Biochemist: The target is a DUF3077 domain-containing protein from Pseudomonas.

Target sequence: MEQSDIEKSLIALAEQELDCITLTGQEGRSEAALQHYHAVMTLVRLTEFDNSGLSISAAQVLQRIGVDAAKAATEIGQ

Starting minibinder: SNKISPDKDAEEVFEILERIVESEESSGSDIIEILEAFSKSRDLSDDDRYRLYKLLDKFLEKKRKEEEAA

Structural biologist: All structures and binding effects here are computational predictions, not experimental measurements.

Biochemist: The first step is I32V+L56R. The binder's I32, in helix 2, touches target I6, and its L56, in helix 3, touches target T42. Is the variant predicted to bind more tightly or more loosely than the start?

Structural biologist: More loosely, and with no reliable placement on the target. Trimming one hydrophobic side chain and replacing another with a long, charged one may disrupt packing, but their effects can't be separated. The start remains the working design.

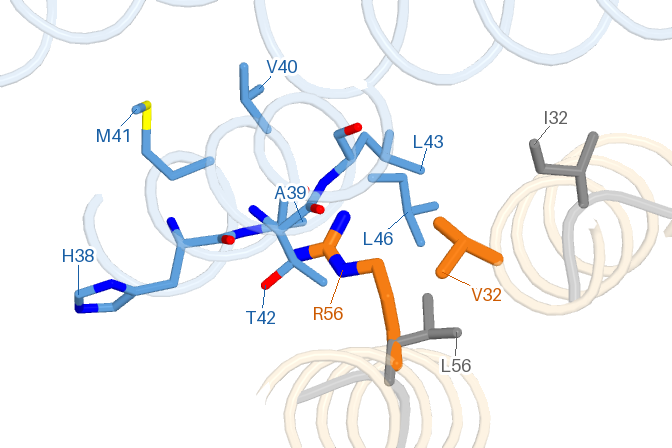
I32V+L56R is overlaid on the earlier pose near target T42, L43 and L46, with old side chains gray, new ones orange and target residues blue. Only one of the repeated predictions is pictured each time, with dashes for its possible hydrogen bonds; some don't hold up in repeat predictions, and the text doesn't count them.

Biochemist: G28F replaces a helix 2 glycine that has no lasting target contact. Would the modelled grip loosen?

Structural biologist: No, it would tighten greatly. F28 lies against target L46, F49, N51 and S52, so the ring probably covers a partly hydrophobic patch that glycine leaves bare. Binder R64 also gains a salt bridge to target E48 and contact with F49, while I32 leaves I6. G28F joins the working design.

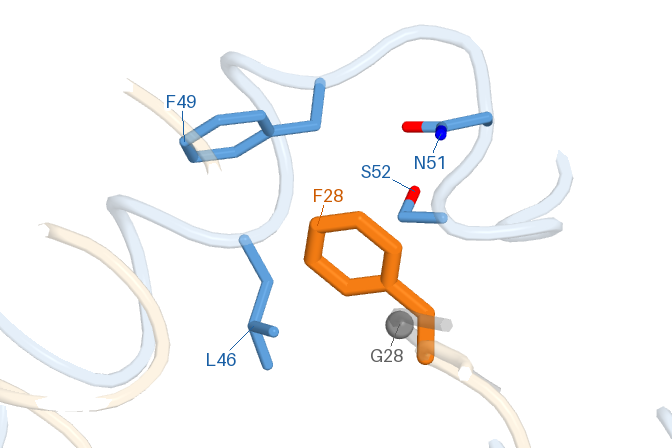
G28F is shown with target L46, F49, N51 and S52.

Biochemist: Y53E+K63R alters helix 3. Y53 hydrogen-bonds to target E17 and rests against it, A39 and L43, while K63 touches target F49. Tighter or looser in the prediction?

Structural biologist: Much looser, with no dependable pose. Glutamate removes the ring and could put negative charge beside E17, though K63R may contribute too. Neither is kept.

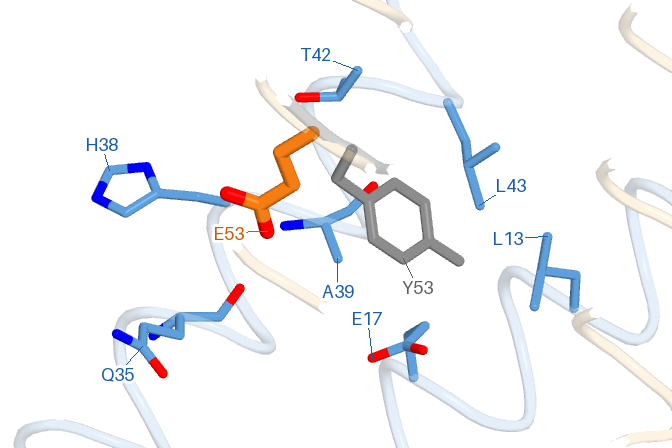
Y53E is shown with target residues including E17, A39 and L43.

Biochemist: F28Q+Y53H replaces the ring on target L46, F49, N51 and S52, and the one on E17, A39 and L43. How would you classify the computed effect on binding?

Structural biologist: Sharply decreased, and the binder's position is uncertain. Both replacements are smaller and more polar, so either could cost hydrophobic packing. The working design keeps F28 and Y53.

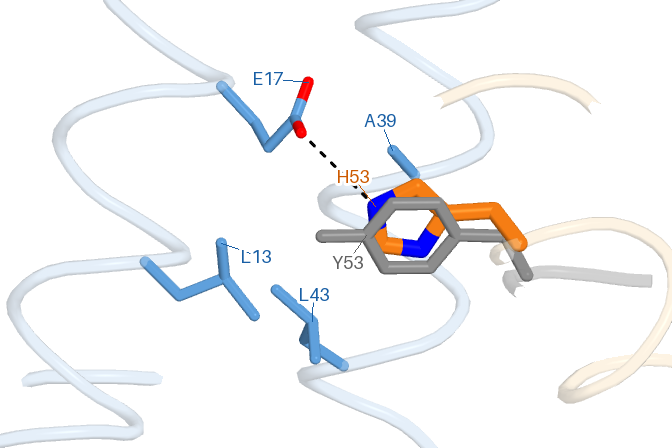
Y53H is shown with target L13, E17, A39 and L43.

Biochemist: L60, in helix 3, sits against target T42, R45 and F49. Is L60F expected to leave binding unaffected?

Structural biologist: No, binding is expected to drop. F60 keeps those neighbours and adds L46, and binder I32 regains target I6, so the contacts don't explain the loss. Leucine stays.

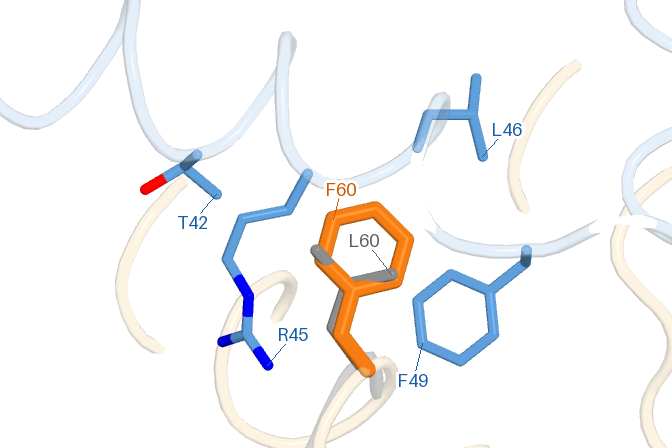
L60F is shown with target T42, R45, L46 and F49.

Biochemist: Y53Q alone replaces the tyrosine on target E17, A39 and L43. Against the working design, is it a tighter or looser predicted binder?

Structural biologist: Far looser. Q53 touches H38 and A39 but loses L43 and the hydrogen bond to E17, although binder I32 returns to target I6. Glutamine can form hydrogen bonds, but apparently lacks the reach and broad surface of tyrosine, which is retained.

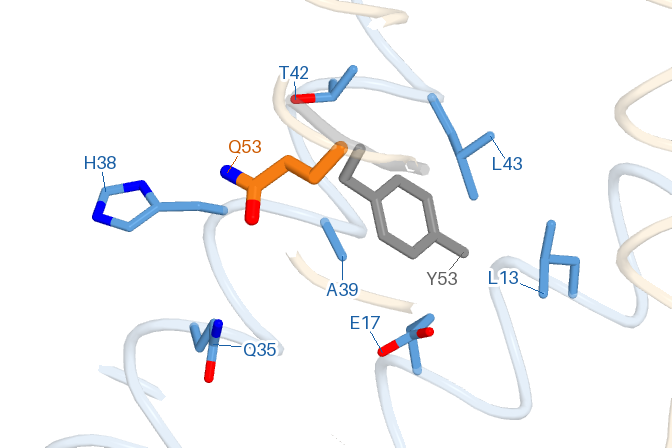
Y53Q is shown with target residues including E17, H38, A39 and L43.

Biochemist: E33, in helix 2, has no persistent target partner. Would E33L cost any grip in the model?

Structural biologist: No, the grip stays about the same. L33 finds no regular partner either, and a hydrophobic side chain presumably offers little without a surface to cover. It isn't carried forward.

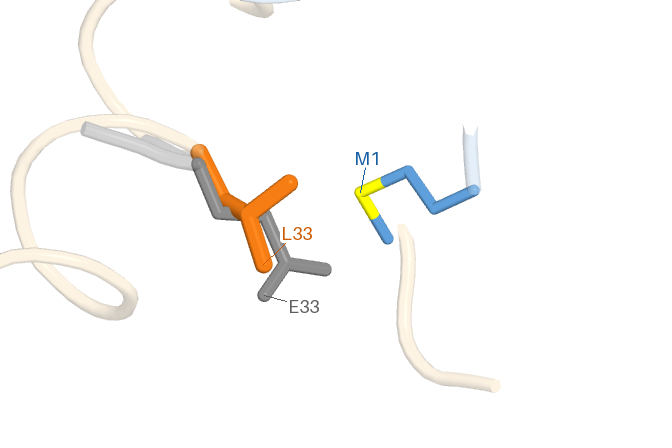
E33L is shown with target M1.

Biochemist: L60A replaces the leucine on target T42, R45 and F49. Tighter or looser computed binding?

Structural biologist: Much looser, and no convincing complex emerges. Alanine's methyl group probably can't fill the space between those residues. L60 remains.

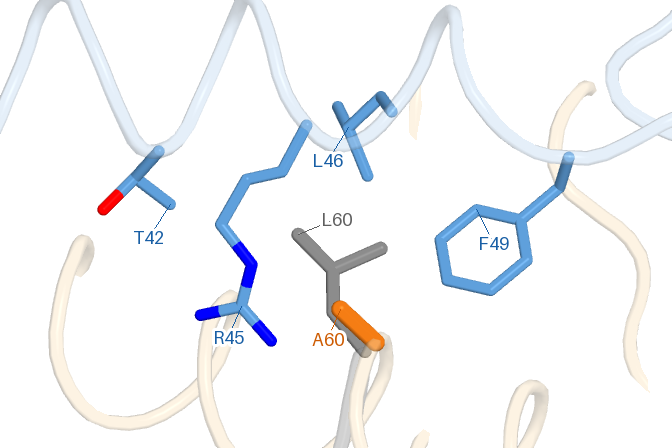
L60A is shown with target T42, R45, L46 and F49.

Biochemist: Next is F28L+D57S. F28 covers target L46, F49, N51 and S52, and D57, in helix 3, forms a salt bridge with target R45. Is predicted binding increased, decreased or unchanged?

Structural biologist: Greatly decreased. L28 no longer reaches L46, and S57 has a hydrogen bond to T42 in place of the salt bridge. Binder L60 picks up L46, while L35 loses target L43. The smaller hydrophobe or the missing charge could be responsible, and both changes are dropped.

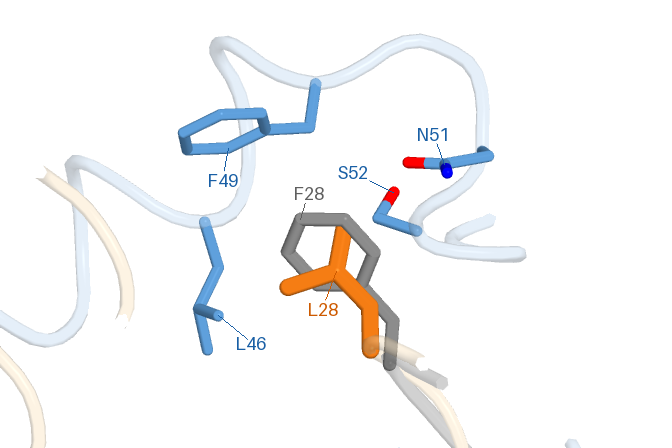
F28L is shown with target L46, F49, N51 and S52.

Biochemist: In L35W+R42E, the binder's helix 2 leucine touches target L10 and L43, while its loop arginine has no stable contact. Is it true that modelled binding is unaffected?

Structural biologist: No, it rises. W35 keeps L10 and L43 and adds L13, whereas E42 stays clear of the target. Binder E36 gains a hydrogen bond to target S9 and L60 reaches L46, though S39's packing on L13 fades and R49 loses its salt bridge to E17. A broad ring among leucines is a plausible cause, but R42E's share is unknown. Both enter the working design.

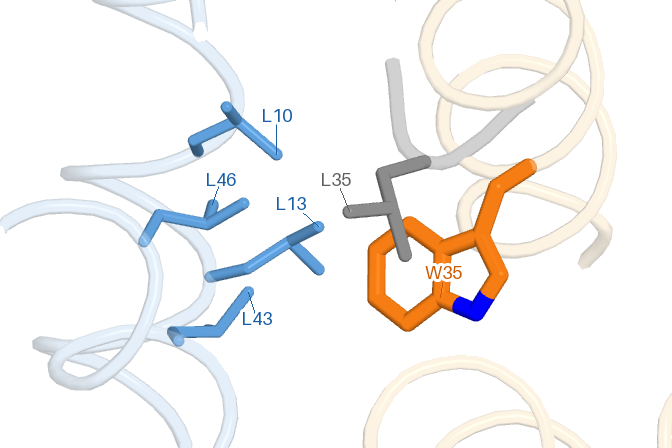
L35W is shown with target L10, L13, L43 and L46.

Biochemist: Now Y53Q+L60F. Y53 still meets target E17, A39 and L43, and L60 meets R45, L46 and F49. Is this predicted to be tighter or looser than the updated working design?

Structural biologist: Far looser, without a trustworthy binding arrangement. That fits the earlier results for each change alone, and neither is adopted.

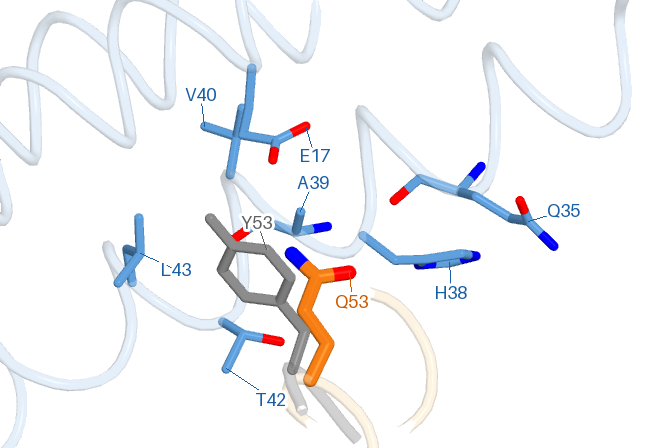
Y53Q is overlaid on the earlier pose near target E17, H38, A39 and L43.

Biochemist: Y53N+L56A replaces that same tyrosine and the leucine on target T42. Would the binder be expected to lose grip?

Structural biologist: Yes, a great deal. N53 touches A39 and hydrogen-bonds to the backbone of target Q35, but loses E17 and L43, and A56 only grazes T42. New helix 2 contacts with target L10, L13 and T42 apparently can't make up for the thinner packing along helix 3. The working design stands.

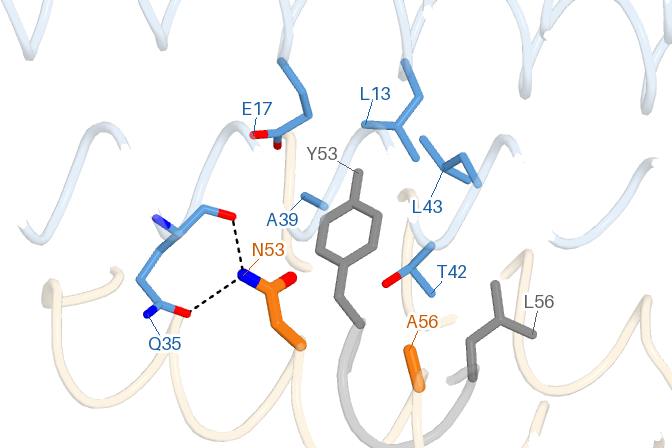
Y53N+L56A is shown with target residues including E17, Q35, A39 and T42.

Biochemist: Then I32A+E61D. I32 now just brushes target I6 and L46, and E61, in helix 3, makes a salt bridge with target R45. Tighter or looser, as modelled?

Structural biologist: Looser. A32 retains only a faint touch on I6, while D61 preserves the salt bridge. Binder L60 loses target L46, but R49 regains E17, and Y53 and D57 meet T42. Poorer coverage of L46 might matter, though these mixed shifts give no clear explanation. Neither change stays.

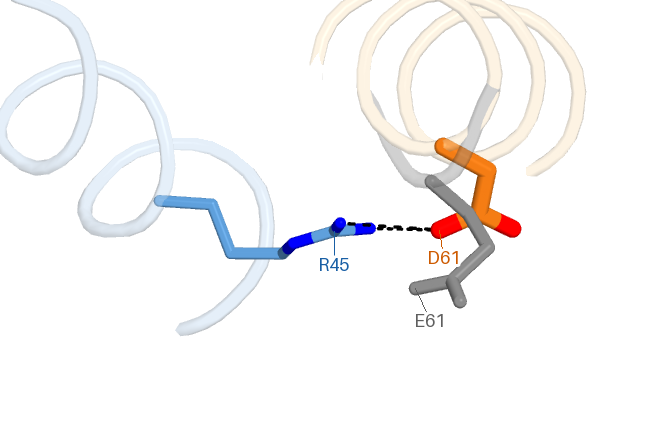
E61D is shown with target R45.

Biochemist: S39L+L60F changes a helix 2 serine that skims target L13 and the leucine on R45, L46 and F49. Which way would you classify predicted binding?

Structural biologist: Greatly decreased. Yet L39 settles against L13, F60 adds T42, and other binder residues gain contacts too. Those gains don't account for the result, so more contact is no guarantee of a better fit. The pair is discarded.

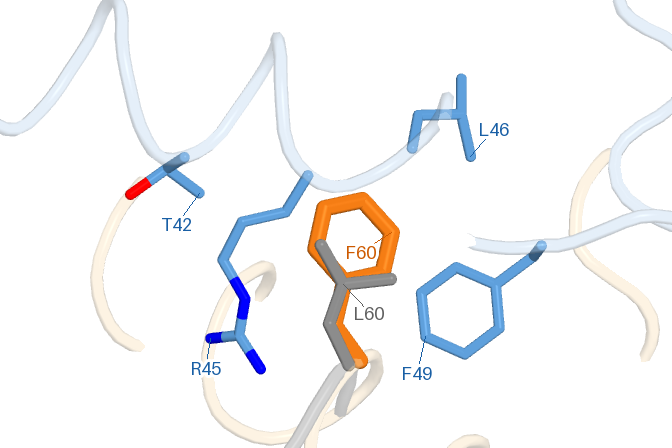
L60F is shown with target T42, R45, L46 and F49.

Biochemist: In E36I+L60F, the helix 2 glutamate touches target M1, S9 and L10, with a hydrogen bond to S9, and L60 touches R45, L46 and F49. Would computed binding be unaffected?

Structural biologist: No, it would rise. I36 gives up M1 and the hydrogen bond but lies against I6, S9 and L10, and F60 adds T42. Binder I32 now engages target L10 and L46, W35 shifts from L10 and L13 toward T42, and Y50 leaves Q35. Isoleucine plausibly suits the hydrophobic I6 and L10 better than glutamate does. Every other variant with L60F fares poorly, but E36I isn't tried alone, so the credit belongs to the pair. Both are carried forward.

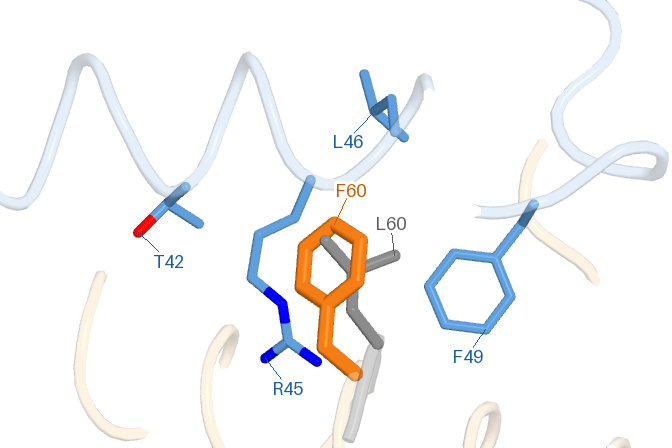
L60F is shown with target T42, R45, L46 and F49.

Biochemist: A37V changes a helix 2 alanine with no sustained target contact. Is it predicted to bind more tightly or loosely than the working design?

Structural biologist: Neither, the two are about level. V37 also stays off the target, which probably explains it. Alanine is kept.

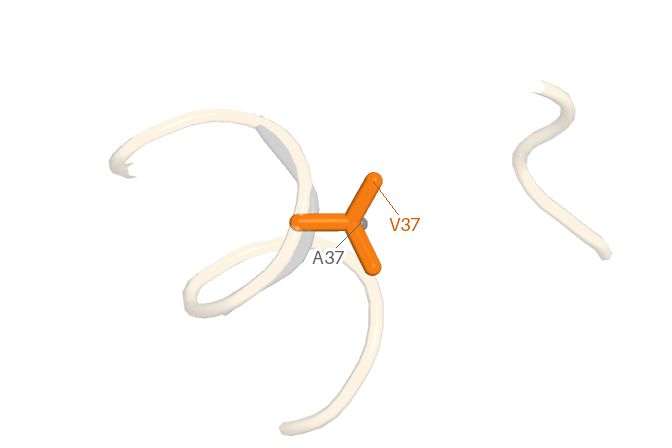
A37V is shown with no target residue close enough to draw.

Biochemist: Which design is best overall?

Structural biologist: The one carrying G28F+L35W+R42E+E36I+L60F. It has a confidently modelled interface and is predicted to bind far better than the start.

Final sequence: SNKISPDKDAEEVFEILERIVESEESSFSDIIEIWIAFSKSEDLSDDDRYRLYKLLDKFFEKKRKEEEAA

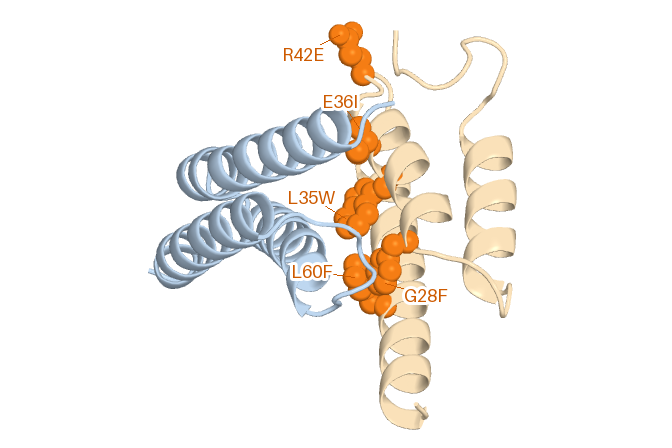
The final complex is shown with the target pale blue, the binder pale orange and side chains that differ from the start as orange spheres.

Biochemist: What does this target want from a binder?

Structural biologist: The predictions favor a hydrophobic face across helices 2 and 3. The clearest gain is an aromatic ring at binder position 28, against target L46, F49, N51 and S52. The best design extends that face with I32 on L10 and L46, W35 on T42, L43 and L46, and I36 on I6, S9 and L10.

On helix 3, they favor tyrosine at 53, which ends up against target H38, A39 and T42 without its earlier bond to E17, and leucine at 56 against T42. Position 60 needs a sizeable hydrophobe near R45 and F49, with phenylalanine coming out ahead only alongside I36. Complementary charges flank this face, binder R49 pairing with target E17 and R64 with E48, though their value isn't tested separately.

The predictions argue against smaller polar residues at 53, alanine at 60, and the combinations that shrink 28, 32 or 56 or put arginine at 56 or leucine at 39. Extra hydrophobic surface at 33 or 37, where the target is out of reach, brings no predicted benefit.